A minibinder against L-rhamnose mutarotase

The binder covered a largely helical surface of L-rhamnose mutarotase from Pseudomonadota, along with an adjoining loop. This surface mixed exposed hydrophobic side chains with acidic and basic ones, and the 90-residue binder met it with its first and third helices.

Target sequence: MPRRYYALDLRDDDAAIAEYERLHQPGNVWPEIAATIHASGIEEMEIFRTGNRLVMVVQVPDDYDVPIKRQVDDPMTHAWEALMDRYQQRLPWAETGQKWVPMARIFSLAETLSAGLSGKKT

Starting binder sequence: NNKLLSKEEDEREREMLKAMEERLEAILQQAKQNGADGDFIDKVEEVLKKIREFMKEKEEKGFKLNEDDAKYIDELLDLFMDVNAEYRKQ

Backbone model:
């Protein structure tokens, strides 16, 4: 099951961080949003925080070859995204209109071990 | 003195209010078609009216928001969430 990783910041403001976390608790997240994510084919979605930095981890099926995005332009999703904008802060290198920025993998232990490297460095 | 929000903040709130309005219109249409409780229909109509009146007032003034406006938008959002919670029970 492939995983995709994304980064985003929250405004570096304790109240904004606290409210963002409250809104994502199971009793507070809007059920329509969770349903939309599930219906799009996403198998799991988790968000982790350290300081004002977020990492979102998305698990998708093996044959899922489209970018993570909602394909339905619906008002509930727009309202939720607009609400999230109150607390979120764009990364400096995000493209116009981009919130969650994809993260590149820079190291894999498994790849390193399977390559049979003899410790030679470049 | 109430400080003005930034242009980016104004646009964010404007887009949220527009999305809320569109969702409430869909709820109202569905509730009427399904014969929902009259008190619920009245509640949806009241919240929708509040949002429309606020948006009309602000559009006429270039959609400039101050901190009192932001507090009122928080109230509209609470009402919006209450309507959605009640609708889910249907």
């Amino acid at each position: 099951m492939p995983r995709r990783y994304y980064a985003l910041d929250l405004r570096d403001d304790d109240a904004a961080i606290a409210e963002y976390e409250r809104l994502h608790q199971p009793g507070n997240v809007w059920p329509e949003i969770a349903a939309t994510i599930h219906a799009s084919g996403i198998e799991e979605m988790e968000i982790f925080r350290t300081g004002n930095r977020l990492v979102m981890v998305v698990q998708v099926p093996d044959d899922y070859d489209v970018p993570i995005k909602r394909q339905v332009d619906d008002p509930m999703t727009h309202a939720w995204e607009a609400l999230m904008d109150r607390y979120q802060q764009r990364l400096p290198w995000a493209e116009t209109g981009q919130k969650w920025v994809p993260m590149a993998r820079i190291f894999s232990l498994a790849e390193t071990l399977s390559a049979g490297l003899s410790g030679k460095k470049t | 003195n109430n400080k003005l929000l930034s242009k980016e903040e104004d646009e964010r709130e404007r887009e949220m209010l527009k999305a809320m309005e569109e969702r409430l219109e869909a709820i109202l249409q569905q509730a009427k078609q399904n014969g929902a409780d009259g008190d619920f229909i009245d509640k949806v109509e009241e919240v929708l009216k509040k949002i429309r009146e606020f948006m009309k007032e602000k559009e006429e003034k270039g959609f400039k928001l101050n901190e009192d406006d932001a507090k009122y938008i928080d109230e509209l959002l609470d009402l919006f969430m209450d309507v959605n919670a009640e609708y889910r029970k249907q």

All structures and outcomes here were computed, and none was checked by experiment. Each mutant was built on the best design so far, called the reference, and compared with it.

Mutant 1. R23I + R88K was predicted to hurt binding. Binder Arg23 (first helix) and Arg88 (third helix) had formed salt bridges with target Glu32. Ile23 gave up that pairing and lay against target Pro75 and Met76, while Lys88 kept its bridge but left target Pro31. Binder Asn84 also lost target Met76. The added hydrophobic contact apparently did not cover these losses.

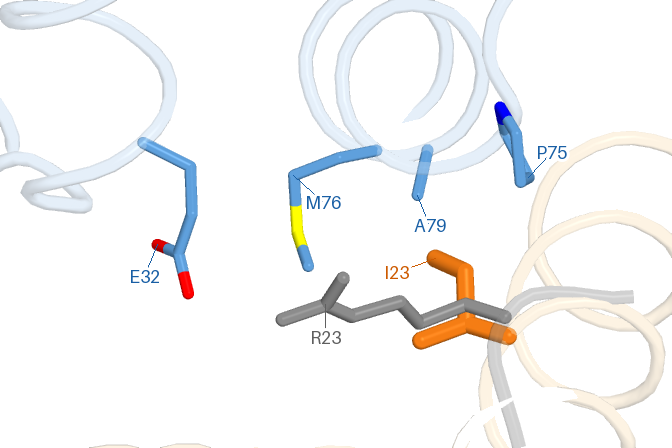
R23I beside target Glu32, Pro75, Met76 and Ala79, with the old side chain in gray, the new one in orange and target residues in blue. The close-ups each come from a single predicted structure, whose polar contacts are dashed; only those that persist from model to model count as bonds in the text.

Mutant 2. With M20L + R88Y, the modelled binder held the target more loosely. In the first helix, Met20 had only grazed target Ala79, whereas Leu20 reached target Trp30. Tyr88 rested on target Pro31 and Glu32 but had no charge for a salt bridge. Binder Glu22, Met81 and Asn84 also lost their packing, so the cost may have been spread across the interface.

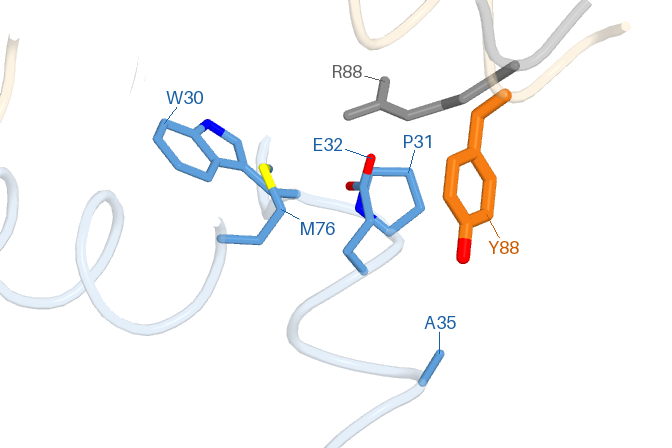
R88Y with target Trp30, Pro31, Glu32 and Met76.

Mutant 3. R12I + R88V seemed, in the prediction, to weaken binding. Ile12, in the first helix, lay against target Asp85 and Arg86 as the arginine had. Val88 touched target Pro31 and Glu32 without the former salt bridge, and binder Phe80 came off target Met76. The contacts pointed more toward position 88, though the swaps were not separated.

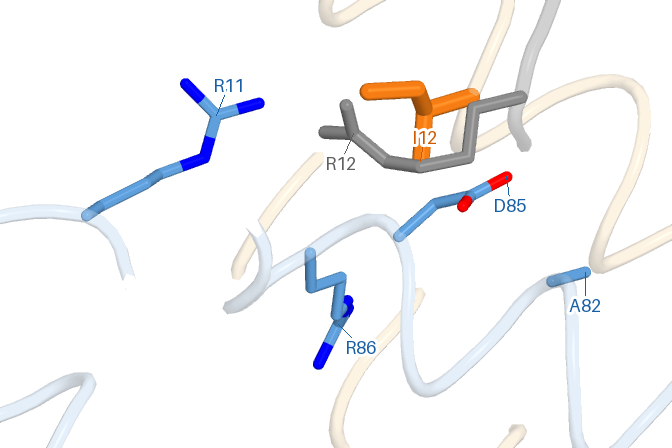
R12I with target Arg11, Asp85 and Arg86.

Mutant 4. E15G + R23F read as a probable loss in computed affinity. Binder Glu15 had no stable contact, and Gly15 merely brushed target Ala82. Phe23 spread over target Trp30, Met76 and Ala79, but target Glu32 lost its salt bridges to binder positions 23 and 88, and binder Phe80 and Asn84 left target Met76. Glycine may also have destabilized the first helix.

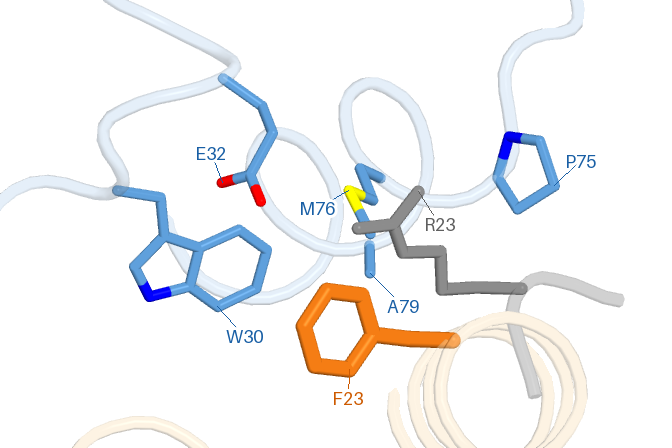
R23F with target Trp30, Glu32, Pro75, Met76 and Ala79.

Mutant 5. The call for R12M + R88H was that predicted binding fell steeply. Binder Arg12 had rested on target Asp85 and Arg86, and binder Arg88 on target Pro31 while pairing with Glu32. The mutant could not be placed reliably, so its contacts were unknown. Histidine, shorter and mostly neutral, was plausibly a poor substitute beside an acid.

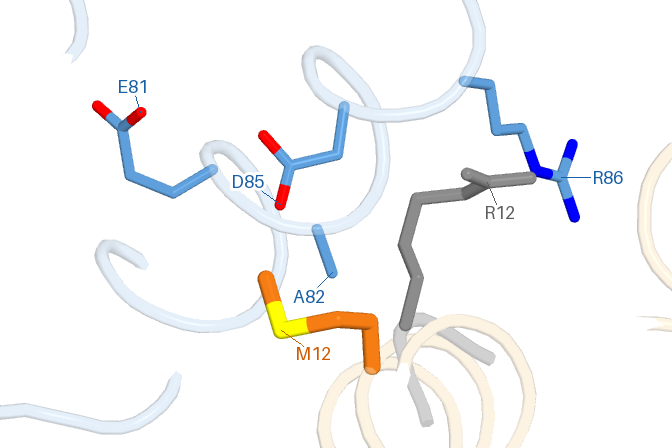
R12M with target Glu81, Ala82, Asp85 and Arg86.

Mutant 6. E13S + D74M was expected to hurt binding badly. Binder Glu13 and Asp74 had converged on target Arg86 from the first and third helices, forming salt bridges. Neither serine nor methionine could supply that negative charge, and no dependable complex emerged. This suggested that the acids served as an anchor, without showing which mattered more.

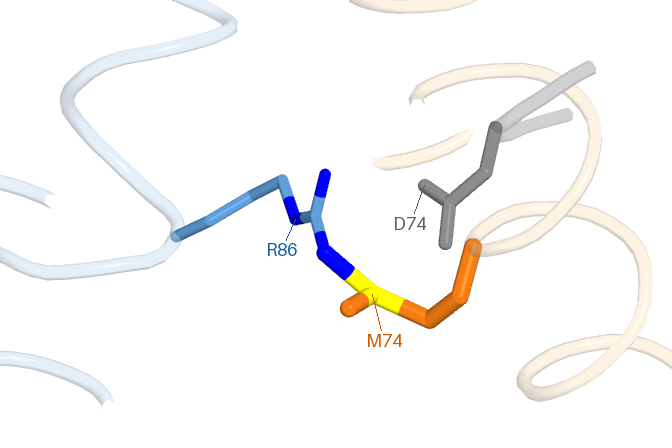
D74M beside target Arg86.

Mutant 7. With M16W + R23M, the binder was predicted to hold about as well as the reference, which was retained. Trp16 kept the methionine's contacts with target Ala82 and Leu83 and added Arg86. Met23 stayed on target Met76 but could not pair with Glu32. The binder shifted, gaining a salt bridge from its Glu9 to target Arg11 and losing packing at its Ala19, Glu22 and Phe80. Gains and losses may have cancelled.

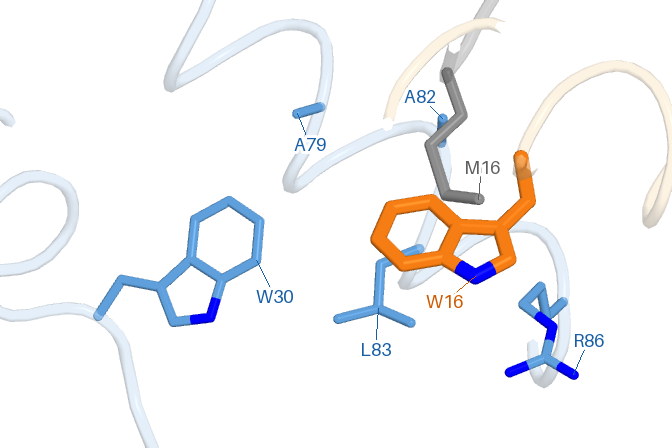
M16W with target Trp30, Ala79, Ala82, Leu83 and Arg86.

Mutant 8. M16F + A19E appeared far weaker in the model. Binder Met16 had sat on target Ala82 and Leu83, and binder Ala19 against target Pro75, His78 and Ala79. No trustworthy pose was found. Since position 16 had accepted a larger ring in mutant 7, the likelier problem was a long, charged glutamate in the alanine's close-fitting site.

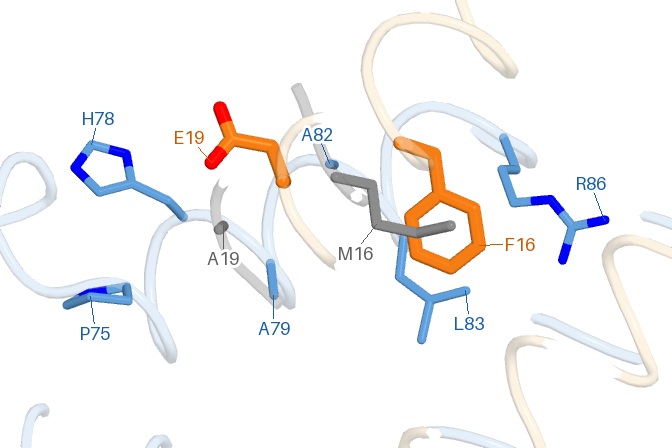
M16F + A19E with target Pro75, His78, Ala79, Ala82, Leu83 and Arg86.

Mutant 9. For I73H + D74S, the likely result was a large loss in predicted affinity. In the binder's third helix, Ile73 had just skimmed target Arg86, while Asp74 formed a salt bridge with it. The mutant's placement was too uncertain to read. As in mutant 6, an acidic partner of that arginine had been removed, although the histidine could also have contributed.

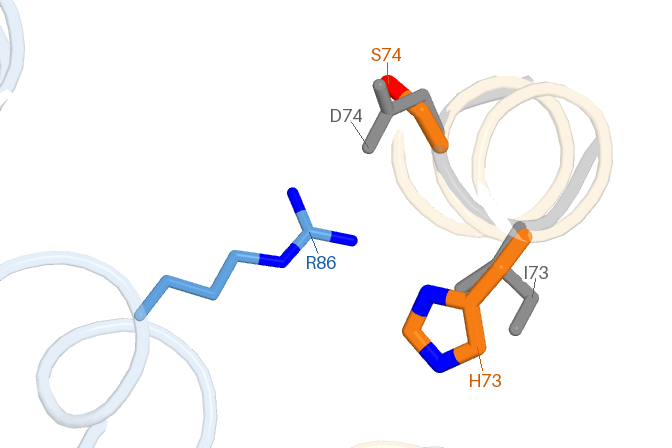
I73H + D74S beside target Arg86, with the mutant laid onto the reference pose.

Mutant 10. The computed verdict on R12D + M16W was that binding went sharply down. Binder Arg12 had lain on target Asp85 and Arg86, and binder Met16 on target Ala82 and Leu83; no reliable arrangement replaced these contacts. Trp16 had been tolerated alongside R23M, so suspicion fell on Asp12, which may have been repelled by target Asp85.

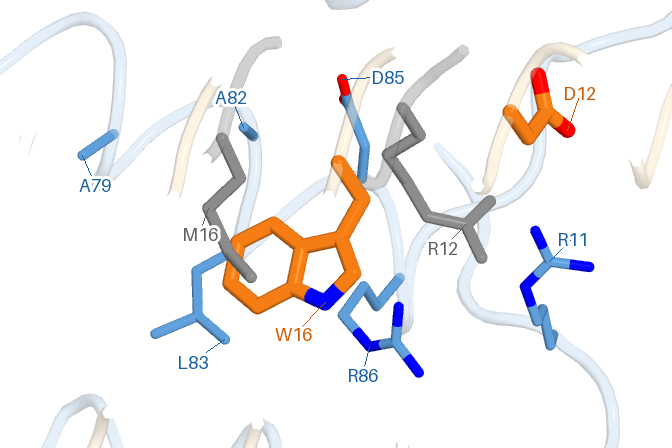
R12D + M16W with target Arg11, Ala79, Ala82, Leu83, Asp85 and Arg86.

Mutant 11. E13A + F80N was modelled as very harmful to binding. Binder Glu13 had paired with target Arg86, and binder Phe80, in the third helix, had covered target Trp30 and Met76. Alanine removed the charge, and asparagine replaced the ring with a small polar group. With no convincing pose, the damage could not be apportioned.

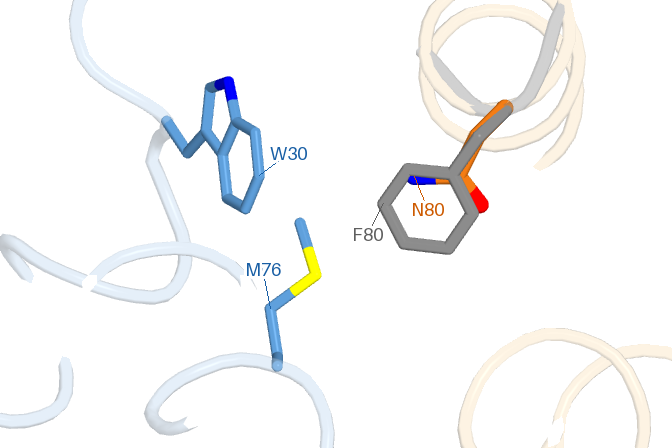
F80N beside target Trp30 and Met76, with the mutant laid onto the reference pose.

Mutant 12. With M81V + R88Q, the expected hold on the target was much looser. In the third helix, Met81 had touched target Trp30, while Arg88 had contacted target Pro31 and Glu32. Valine had less reach and glutamine no charge. The model did not settle on a complex, and every mutant lacking Arg88 had so far fared worse.

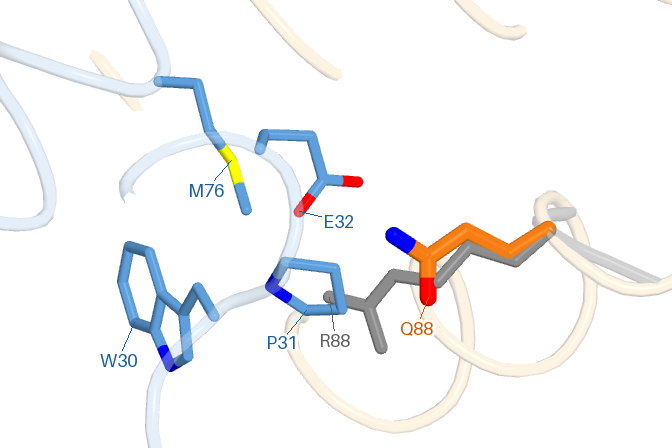
R88Q beside target Trp30, Pro31, Glu32 and Met76, with the mutant laid onto the reference pose.

Mutant 13. R12K + L77K seemed to cut predicted binding severely. Lys12 preserved the charge of the arginine beside target Asp85 and Arg86. Lys77, however, put a charge where a third-helix leucine had nestled against target Trp30 and Leu83. No firm pose resulted, and burying that charge was a plausible, unproven cause.

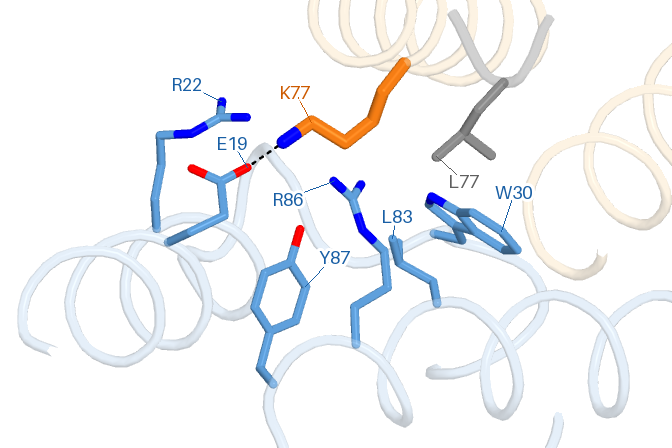
L77K with target Glu19, Arg22, Trp30, Leu83, Arg86 and Tyr87.

Mutant 14. E22F + A70N read as a large gain in computed affinity and became the reference. Binder Glu22 had touched target Pro75; Phe22 covered both Pro75 and Met76, a nonpolar patch well suited to a ring. In the third helix, Ala70 had made no lasting contact, whereas Asn70 hydrogen-bonded to target Arg86. The binder also shifted. Its Arg12, Glu13 and Arg23 gained packing on target Arg11, Arg86 and Trp30, respectively, while its Met16, Ala19 and Phe80 left target Ala82, His78 and Met76. Either swap, or the new seating, could have supplied the gain.

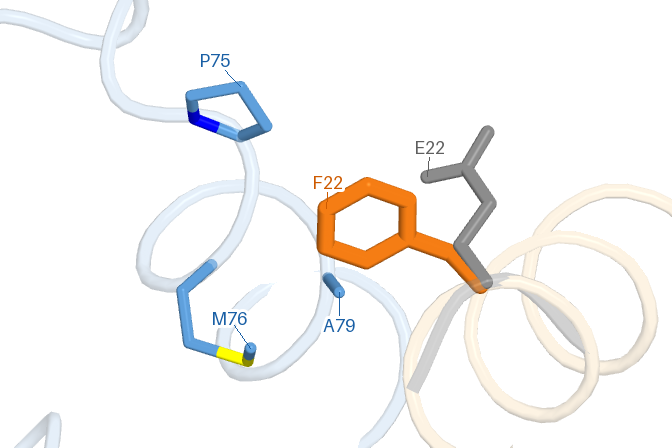
E22F beside target Pro75, Met76 and Ala79, with the earlier binder laid onto the mutant's pose.

Mutant 15. The call for R12I + M81V was that predicted binding went up, and both swaps were carried forward. In the shifted pose, binder Arg12 had sat near target Arg11. Ile12 removed this probable repulsion and kept the packing on target Asp85 and Arg86. Binder Met81 had touched target Arg22, Leu23 and Asn28, of which Val81 kept only Arg22. Binder Leu77 gained contact with target Glu19, and binder Arg88 with target Pro31. Each swap had appeared in a weaker mutant, but in the earlier pose and with Arg88 replaced.

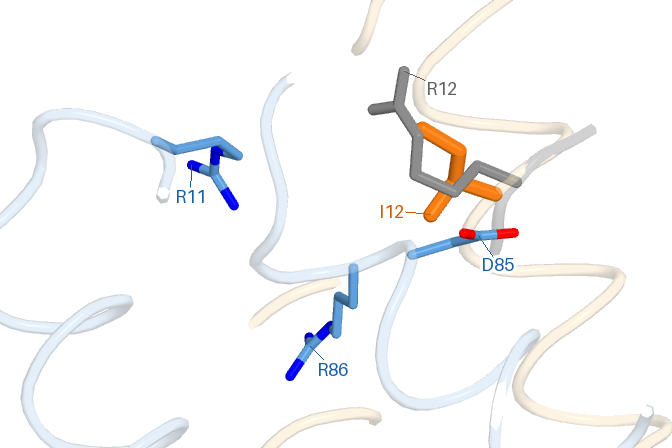
R12I with target Arg11, Asp85 and Arg86.

Mutant 16. E13D + R23F was predicted to hurt binding greatly. Binder Glu13 had both packed and paired with target Arg86, while binder Arg23 lay on target Trp30 and Met76 and paired with Glu32. No credible complex was obtained. Aspartate kept the charge but may have been too short, and phenylalanine could not replace the arginine's salt bridge.

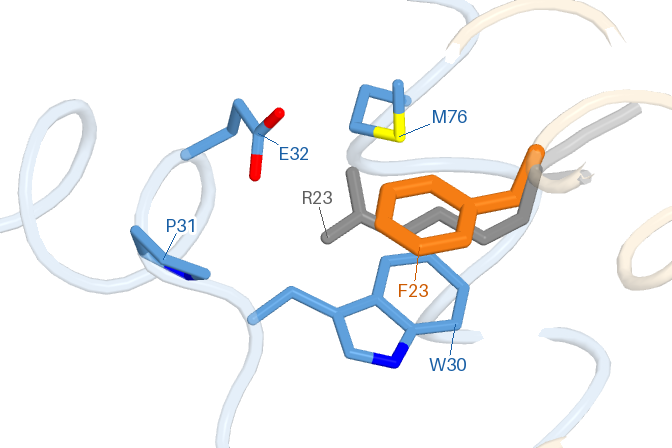
R23F beside target Trp30, Pro31, Glu32 and Met76, with the mutant laid onto the reference pose.

Mutant 17. With A19S + D74E, the modelled binder held far more loosely. Ser19 kept the alanine's contact with target Ala79 and added a hydrogen bond to its backbone. Glu74 still formed a salt bridge with target Arg86. These contacts did not explain the drop, but even conservative swaps evidently carried a risk here.

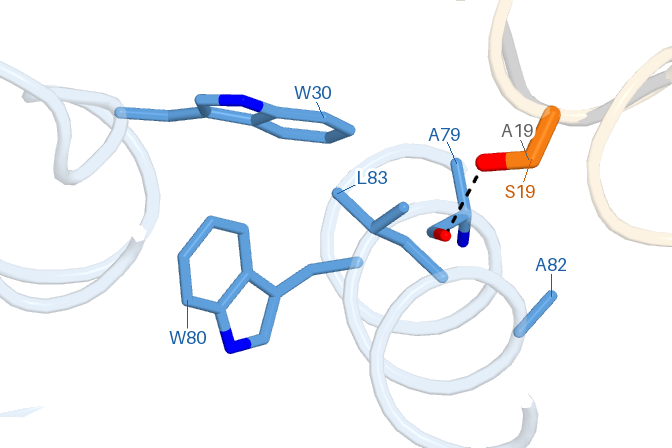
A19S with target Trp30, Ala79, Trp80, Ala82 and Leu83.

Mutant 18. R23F + F63W appeared to weaken computed binding greatly. Binder position 63, in a loop, made no consistent contact with either side chain. Phe23 kept target Met76 but lost Trp30 and the salt bridge to Glu32. The pose moved: binder Arg88 paired with target Glu32 and binder Met16 regained target Ala82, but binder Phe22 left target Met76 and binder Leu77 left target Glu19. Phe23 was the likelier cause, though an effect of Trp63 on the fold remained possible.

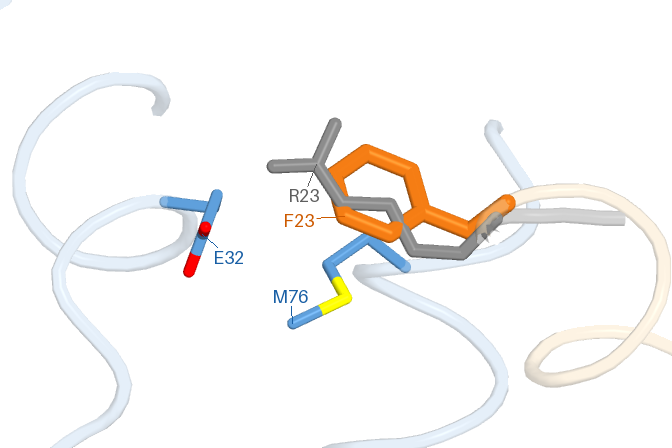
R23F beside target Glu32 and Met76, with the earlier binder laid onto the mutant's pose.

Mutant 19. D78Y + F80N read as a probable loss in predicted affinity. Binder Asp78, in the third helix, had paired with target Arg22 while lying near the like-charged target Glu19. Tyr78 removed both the attraction and the repulsion, and simply rested on target Arg22. Asn80 lost the phenylalanine's contact with target Trp30. A new hydrogen bond from binder Asn84 to the backbone of target Asn28 apparently did not compensate.

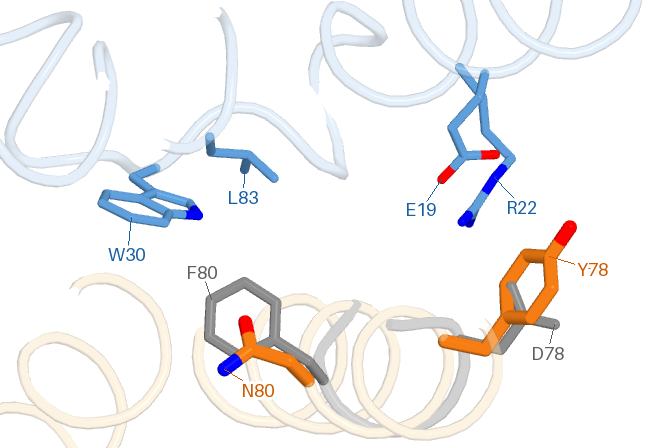
D78Y + F80N with target Glu19, Arg22, Trp30 and Leu83.

The best design overall was mutant 15, carrying R12I + E22F + A70N + M81V. It was predicted to bind far better than the starting binder, with a confidently modelled interface.

Final binder sequence: NNKLLSKEEDEIEREMLKAMEFRLEAILQQAKQNGADGDFIDKVEEVLKKIREFMKEKEEKGFKLNEDDNKYIDELLDLFVDVNAEYRKQ

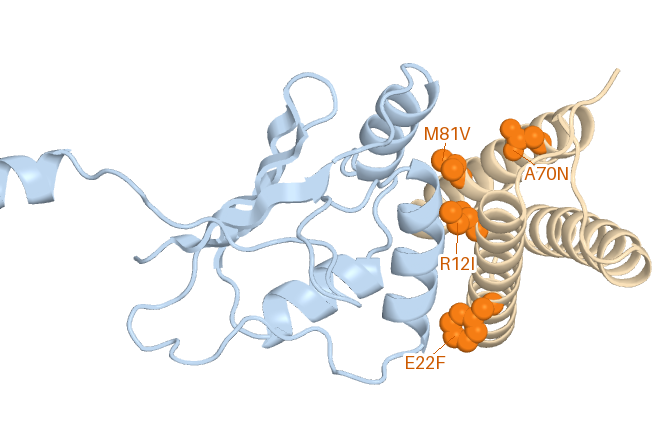
The whole final complex, with the target in pale blue, the binder in pale orange and the side chains that differ from the start as orange spheres.

Because swaps always came in pairs, the preferences at single positions remained inferences. The predictions favored surrounding target Arg86 with binder Glu13 and Asp74 for charge and Asn70 for a hydrogen bond. Nearby, they favored nonpolar side chains: binder Ile12 on target Asp85 and Arg86, Met16 on target Leu83 and Arg86, and a small Ala19 against target Ala79. Aromatic rings suited the exposed hydrophobic patches, with binder Phe22 on target Pro75 and Met76 and binder Phe80 on target Trp30.

Arginine was favored at binder position 23, where it combined packing on target Trp30 and Met76 with a salt bridge to Glu32. It was also favored at binder position 88, where it finally hydrogen-bonded to the backbone of target Pro26 and Val29 and lay against Gly27 and Pro31. Binder Asp78 and Val81 met target Arg22, and binder Leu77 rested on target Glu19.

The predictions argued against removing or resizing the binder's acids at 13 and 74, replacing its Arg88, putting a ring at 23, or placing polar side chains at 19, 77 and 80. In the final pose, they also favored keeping positive charge at binder position 12 away from target Arg11.